The target is a thioesterase from Rhodobacterales.

Target sequence: MRTYVQTWHCDEMGHMNVRHYLGMFDDAAFVLIAMIGHVTDDTYGWADVQHTLRYLQETPRGTAIVVTSELVKLGGKSMTVLHRMTDAATGDVLAEAETVTVYFDLKARKAAPIPDHFREALQAL

Starting nanobody (VHH), numbered sequentially along the chain: QVQLVETGGGLVQPGGSLRLSCTASGFTFSEKFMTWYRQAPGKQRELVAVIAPRSGITNYTDSVRGRFTISRDNTKNMVYLQMNSLKPEDTAVYYCNVGGSNSWGQGTQVTVSS

Backbone model:
């Protein structure tokens, strides 16, 4: 996934503000869920329960970035995904987010087993 | 109520280009992920491209990566799909959608044939 760091992303020193890193990782997580074939309905969803962020380098205005997603752990009802933000020109790792996400039964309001078709799609990443 | 109107489809030769447009209303467009799906005859609807509302992060299904470009204009509540280097396997009805919702427009037919 690709985007550019724009002026409204940046603090007064011309580098991306930390609040926007999480926003971009959250968007990457939504894109991952869409790409494995999840269609939103009233019965099931995905809920993030933990984020661990690492800020490794400053990200100047105008930097082209790529966000990649890697499955770290697949449990019965949860997944752990590592999202990595890299500079598209240099390949340098700028930031990382490890996200724990739970498959959730919206009617019962509790965690539910991840269906096999999603498990297969996640393992094929 | 959500309304989605797709336009820009047509008949093109292989290698040709088309630009699809989607006019959206009935929701806060600037806050929603927008997607393009397509459905070929006898097949299930498949995701083609997705674009995030604020970050502008995009992704594509592998068969269109490098050929198709999704974009949005939040001032006009419009989503676009620029389709280049079209192939016969791109023949389908194309739909835009908001956040994977159950609301669908009529779609626009894209036909790629010699």

Nothing here has been tested at the bench: every structure and every change in binding is a computed prediction.

The first round makes the replacement S101Q in the binder's CDR3, where the serine has no consistent contact with the target. Computed binding stays about level, and the starting design is kept. The glutamine only grazes target T40, while the backbone hydrogen bond from binder G99 to T40 disappears, with little apparent cost.

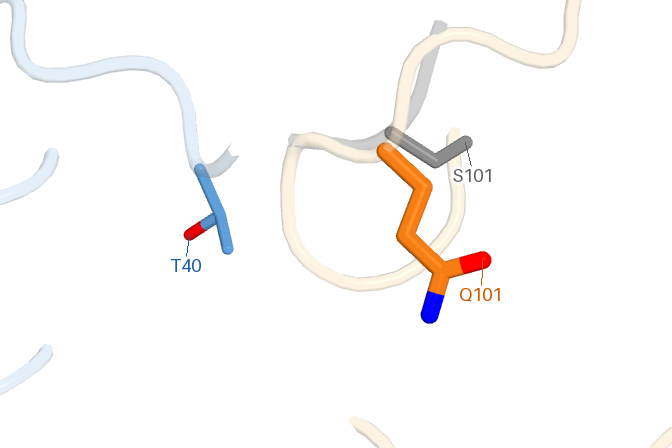
S101Q beside target T40, with the old side chain in gray, the new one in orange and target residues in blue. These views use one predicted model apiece and draw its polar contacts as dashes; the text counts only contacts that most of the models share.

Next comes I57R in CDR2, at an isoleucine that rests against target M1, T3 and M24. The variant underperforms badly in silico and is dropped. The model cannot place it reliably on the target, probably because a charged group is hard to accommodate among those largely nonpolar neighbors.

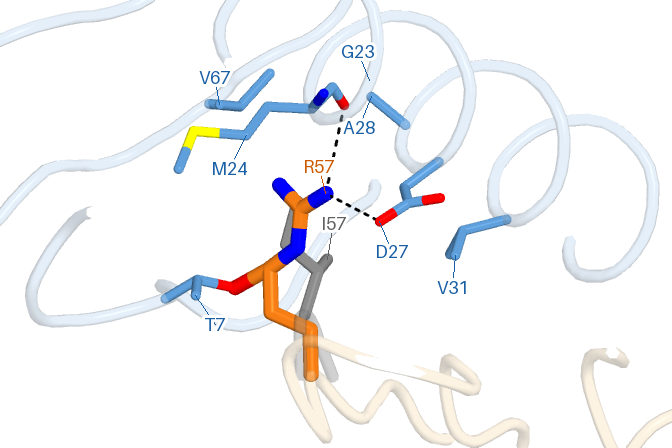
I57R with target residues including M24, D27, A28, V31 and V67.

One position earlier, G56D replaces a glycine that just brushes target R2 and T3. Computed binding falls sharply. There is no dependable pose to inspect, so the culprit could be the charge, the added bulk or the loss of glycine's backbone freedom.

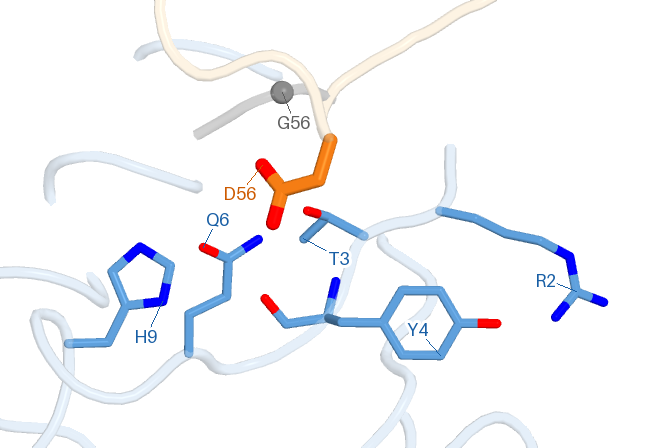
G56D laid onto the earlier design's pose, near target R2, T3, Y4, Q6 and H9.

N59R changes a CDR2 asparagine lying against target M1, V31 and M35. Here computed binding goes down a long way, and the docking becomes uncertain. Those side chains are hydrophobic and offer a long, charged arginine no partner, which may be why a small neutral amide does better.

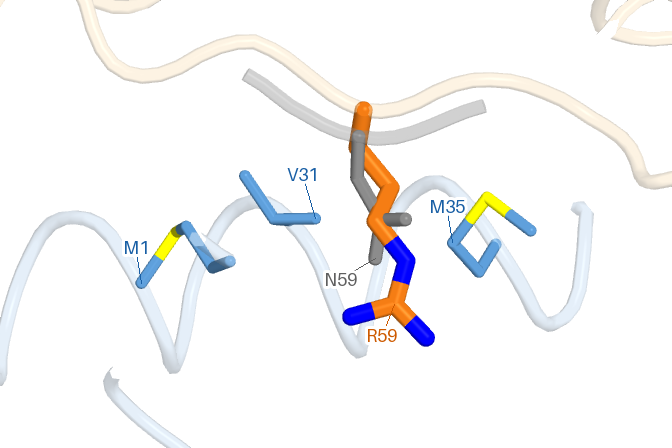
N59R with target M1, V31 and M35.

A52K puts a lysine in place of the CDR2 alanine that sits against target D27. It underperforms the starting design by a wide margin in silico. Although a salt bridge looks possible on paper, no convincing complex emerges. An alanine already touching the target helix probably leaves too little room for a lysine.

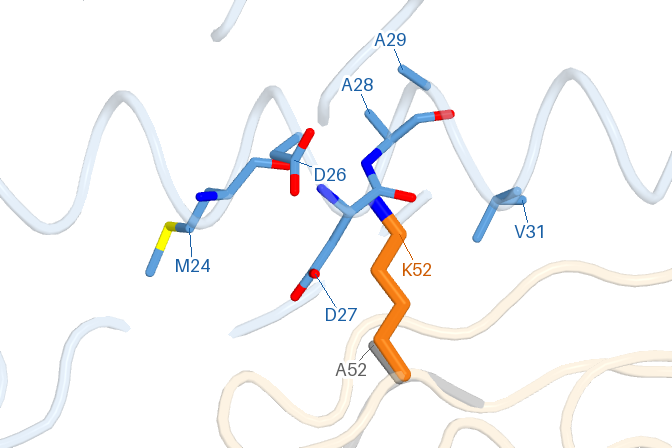
A52K laid onto the earlier design's pose, among target residues including M24, D27, A28 and V31.

T58S removes a methyl group from a CDR2 residue in only glancing contact with target M1 and R2. Computed binding goes up, and this becomes the best design so far. The serine's contacts are just as faint, but binder V50 now reaches target M35. The loop may settle a little differently, though the contacts do not really explain the gain.

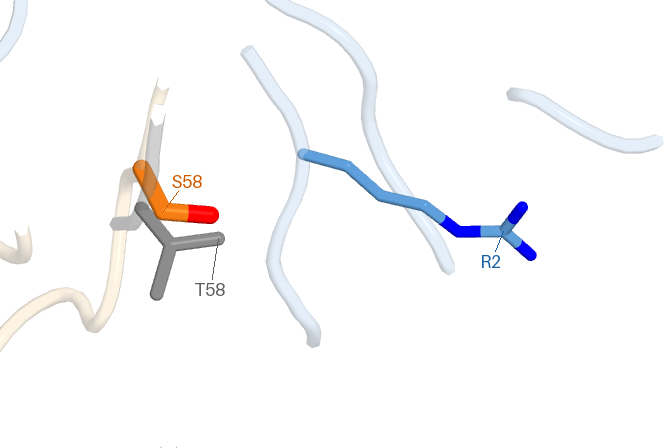
T58S beside target R2.

At the same position, S58I exchanges that lightly engaged serine for an isoleucine. The variant underperforms in silico, so the serine stays. Yet I58 forms a main-chain hydrogen bond with target Y4 and leans on Y4 and Q6, while binder I57 picks up target D27. Extra contacts evidently need not help. Since serine beats both threonine and isoleucine, a small, unbranched residue may suit this spot.

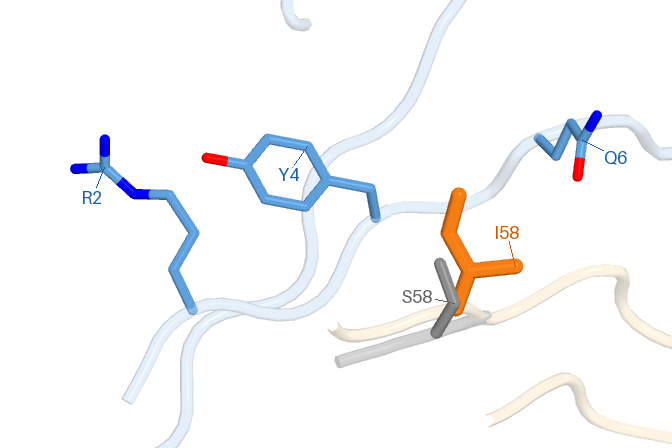
S58I with target R2, Y4 and Q6.

I57V shortens the isoleucine that touches target M1, T3 and M24 by one carbon. Computed binding goes down relative to the best design so far. The valine meets target D27, A28 and V31 instead, all on the helix. It seems too short to span the gap between that helix and the strand carrying M1 and T3.

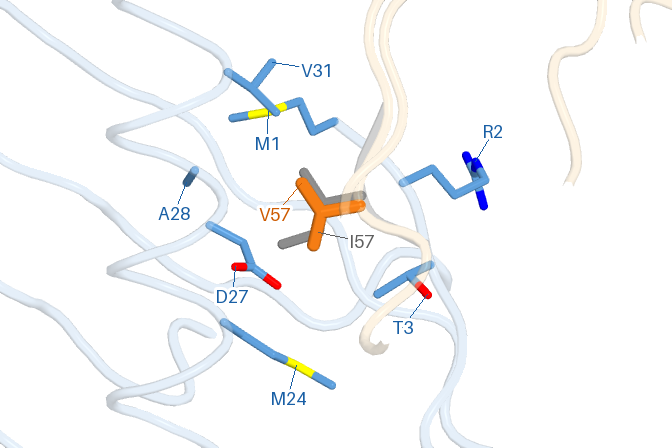
I57V with target residues including M1, T3, M24, D27, A28 and V31.

I57Y then offers an aromatic ring to the same site by target M1, T3 and M24. In silico it underperforms severely, and the isoleucine is retained. The tyrosine contacts target M1, A28, V31 and V67 but gives up T3 and M24. It has reach, but a rigid ring with a polar tip probably fits this recess poorly.

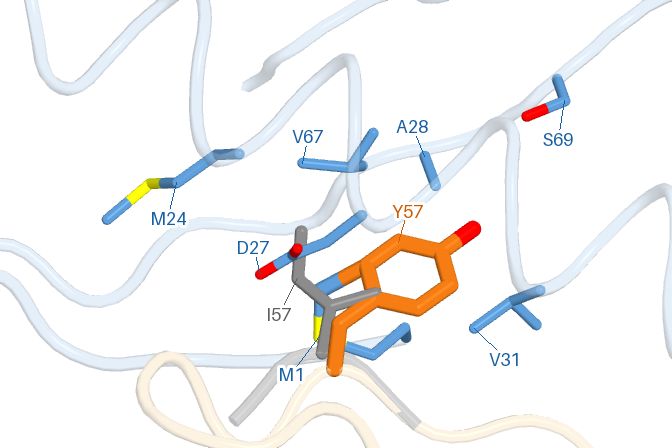
I57Y with target residues including M1, M24, A28, V31 and V67.

S55K replaces the CDR2 serine that hydrogen-bonds to target D27 and, through a backbone interaction, to target T3. Computed binding drops steeply, with no trustworthy placement for the variant. The likely reason is that a short hydroxyl meets D27 at close range, in a geometry that a long lysine cannot copy despite its complementary charge.

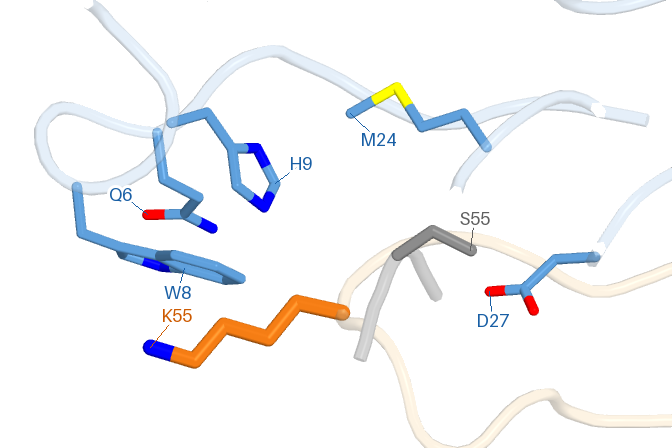
S55K with target Q6, W8, H9, M24 and D27.

In CDR3, G100V adds a side chain to a glycine that only skims target V39 and T40. The variant outperforms in silico and takes over as the best design so far, carrying S58 with it. V100 nestles against target F30, A34, H38 and V39 and forms a main-chain hydrogen bond with T40, and binder N102 gains contact with target V39. Some things are given up: binder F33 leaves target V31, binder V50 leaves target M35, and binder G99 loses its bond to T40. The valine plausibly steadies a flexible loop while covering a hydrophobic patch.

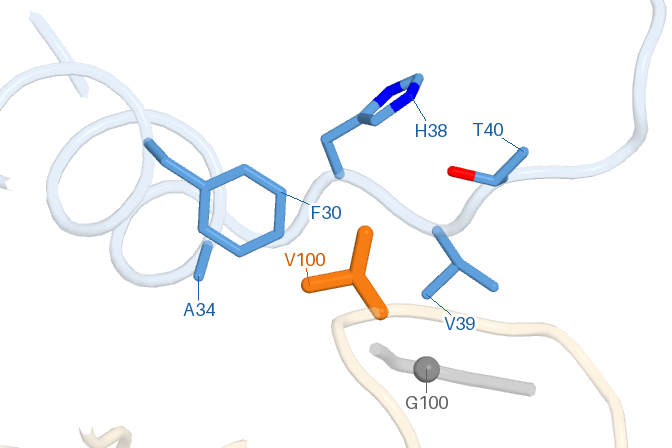
G100V with target F30, A34, H38, V39 and T40.

S55A removes the hydroxyl from the serine that, in this design, bonds to target D27 and T3 and touches M24. Computed binding goes down heavily, and the serine is kept. The alanine holds no lasting contact, and the losses spread: binder A52 parts from target D27, binder I57 from target M24 and binder N59 from target M35. With both lysine and alanine faring so poorly, the hydroxyl's bond to D27 looks like an anchor for the whole of CDR2.

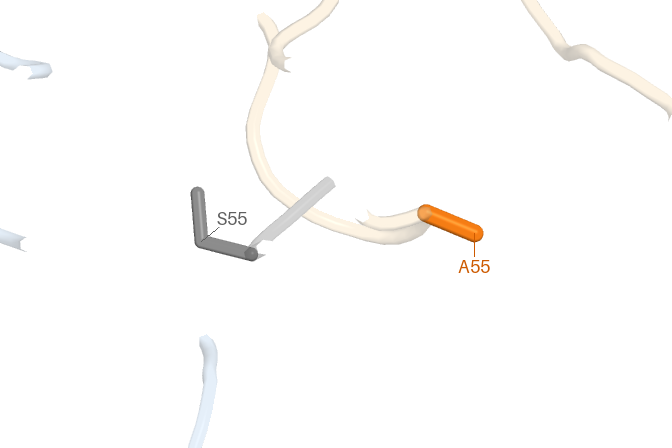
S55A with the old binder laid onto the new pose, where no target residue is close enough to be drawn.

V50T changes the CDR2 valine that lies against target V31. The result underperforms the best design so far by a large margin in silico, and its position on the target is unresolved. Threonine has nearly the same shape as valine, so polarity is the likely problem: a hydroxyl pressed against V31 would lose its water without gaining a partner.

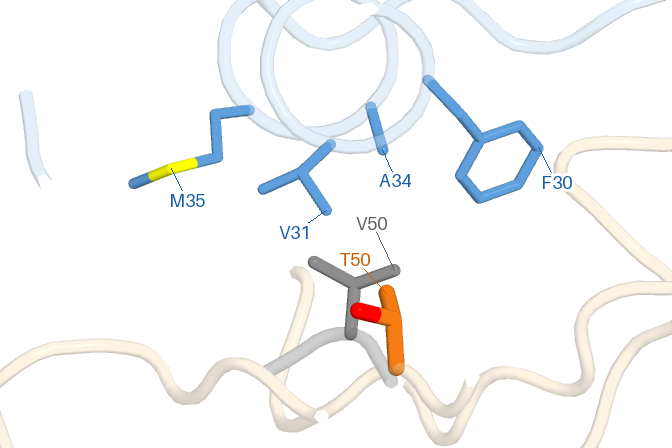
V50T with target F30, V31, A34 and M35.

V100F enlarges the valine that contacts target F30, A34, H38 and V39 and shares a main-chain bond with T40. Computed binding goes down, so the valine stays. The ring keeps those neighbors and adds target I33 and T40, but the main-chain bond is gone, as is the contact between binder N102 and target V39. The extra bulk may hold the CDR3 backbone away from the target loop.

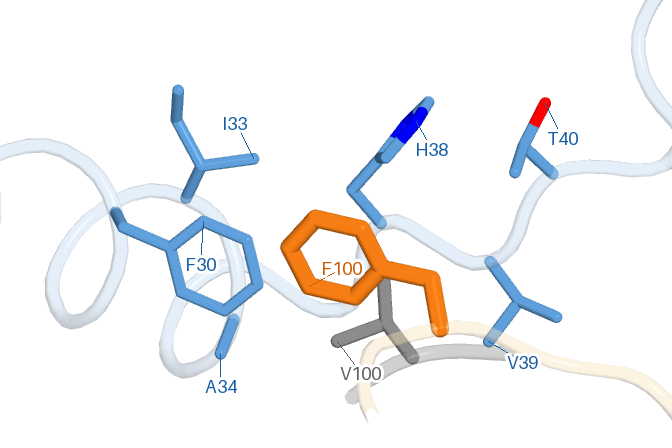
V100F with target F30, I33, A34, H38, V39 and T40.

G56N returns to the glycine at the fringe of target R2 and T3. Computed binding is essentially unchanged, and the replacement is not carried forward. The asparagine makes the same marginal contacts. Because it is about the size of aspartate, the earlier result with G56D probably reflects charge more than bulk, although that was tried in an earlier design.

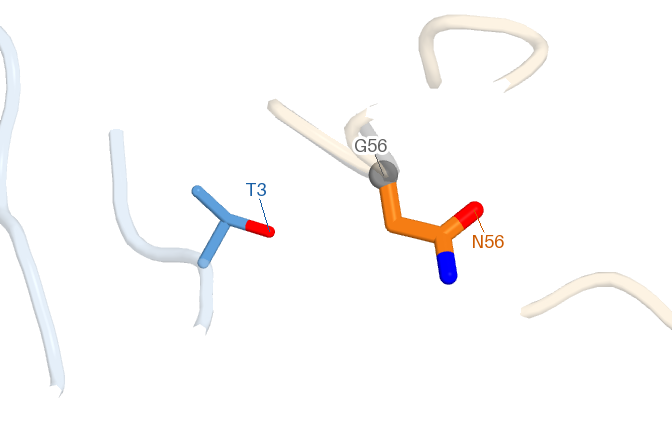
G56N beside target T3.

V100N puts a polar residue where the valine covers target F30, A34, H38 and V39 and bonds to the T40 backbone. The two perform about equally in silico, and the valine is retained. The asparagine trades the nonpolar contacts for a hydrogen bond to the backbone of target H38 and keeps the main-chain bond with T40. Binder G99 regains its bond to T40, while binder N102 loses target V39. Valine and asparagine share modest size and that main-chain bond, which glycine and phenylalanine both lack, so these may matter more than hydrophobicity.

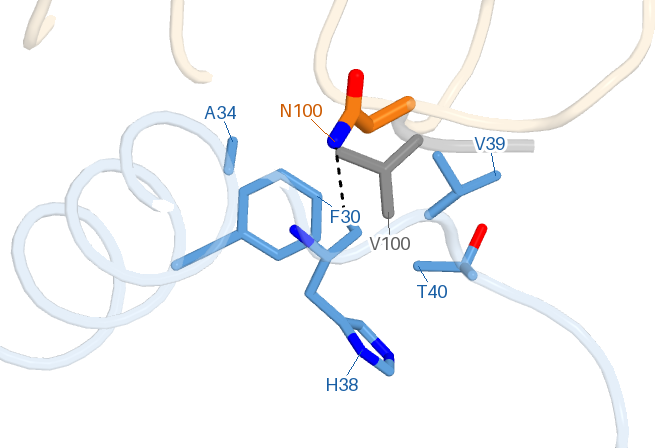
V100N with target F30, A34, H38, V39 and T40.

A52L tries a larger nonpolar residue at the alanine facing target D27. Computed binding plunges, and the model finds no secure way to dock the variant. Charged lysine and neutral leucine fare alike here, which points to a shortage of space.

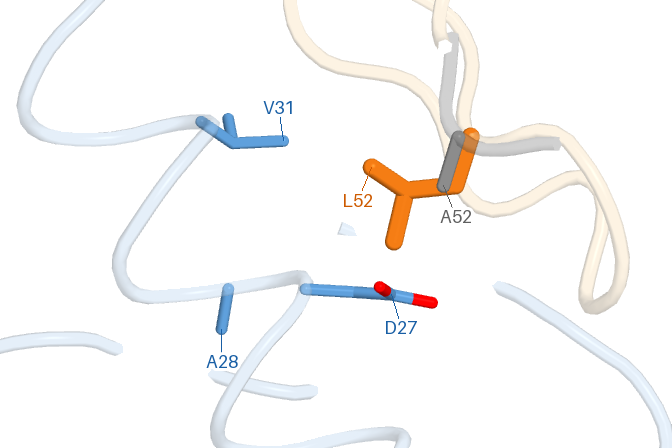
A52L laid onto the earlier design's pose, by target D27, A28 and V31.

I57M gives an unbranched side chain to the position that touches target M1, T3 and M24. It outperforms in silico and becomes the best design so far. The methionine releases M1, keeps T3 and M24, and extends to target D27, A28 and V67. Elsewhere, framework residue Y37 of the binder gains contact with target V39. Methionine seems to supply what the other replacements could not, being longer than valine, more pliable than tyrosine and, unlike arginine, uncharged.

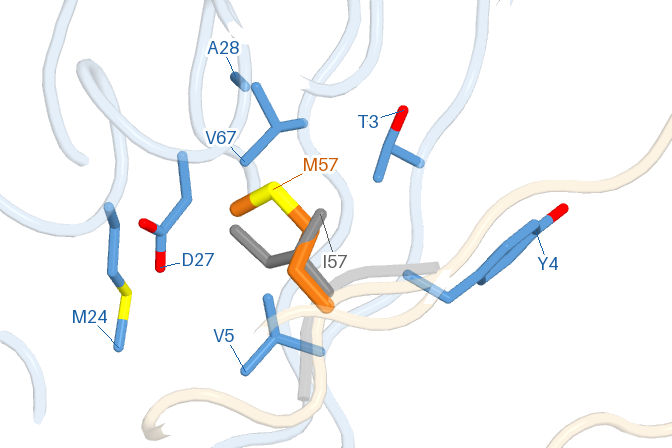
I57M with target T3, Y4, V5, M24, D27, A28 and V67.

The best design overall carries T58S, G100V and I57M. Its computed binding is far above that of the starting nanobody, and its interface is predicted with confidence.

Final sequence: QVQLVETGGGLVQPGGSLRLSCTASGFTFSEKFMTWYRQAPGKQRELVAVIAPRSGMSNYTDSVRGRFTISRDNTKNMVYLQMNSLKPEDTAVYYCNVGVSNSWGQGTQVTVSS

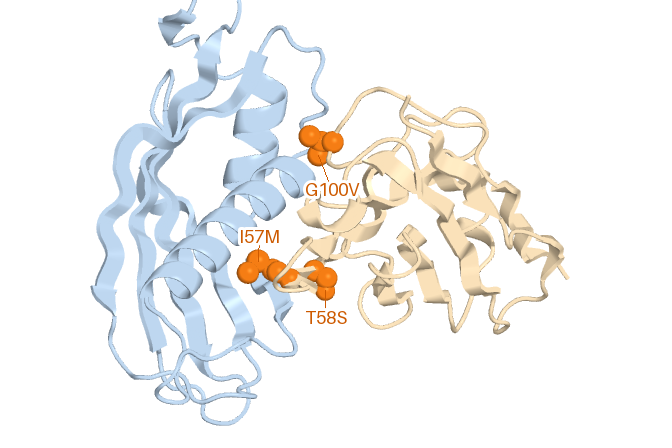
The whole final complex, with the target in pale blue, the binder in pale orange and the side chains that differ from the start as orange spheres.

The predictions favor a binder that fits CDR2 closely between the target's first strand and the helix running through M24 to M35. Binder position 55 needs a short hydrogen-bond donor, serine, for target D27, and position 52 should stay as small as alanine. Position 57 does best with a flexible, nonpolar methionine reaching toward target M24, A28 and V67. Position 58 prefers serine, which in the final model pairs its backbone with target Y4. Position 59 suits a neutral asparagine, now hydrogen-bonded to target T3 and the R2 backbone while still touching V31 and M35.

Along the helix, the modelled contacts are mostly hydrophobic. Binder V50 meets target V31 and should remain nonpolar. Binder F33 lies on target D27 and F30, and binder L47 on target A34 and M35, though neither was varied. At the target's H38 to T40 loop, position 100 favors a modest side chain, valine or asparagine, that allows the main-chain bond to T40, with binder Y37 and N102 alongside. Position 101 appears tolerant, as does position 56 toward a neutral amide.

The predictions argue against adding charge at binder positions 52, 55, 56, 57 and 59, even with target D27 nearby. They also disfavor aromatic rings at 57 and 100, larger residues at 52 and 58, a shorter one at 57, a hydroxyl at 50 and the loss of the hydroxyl at 55.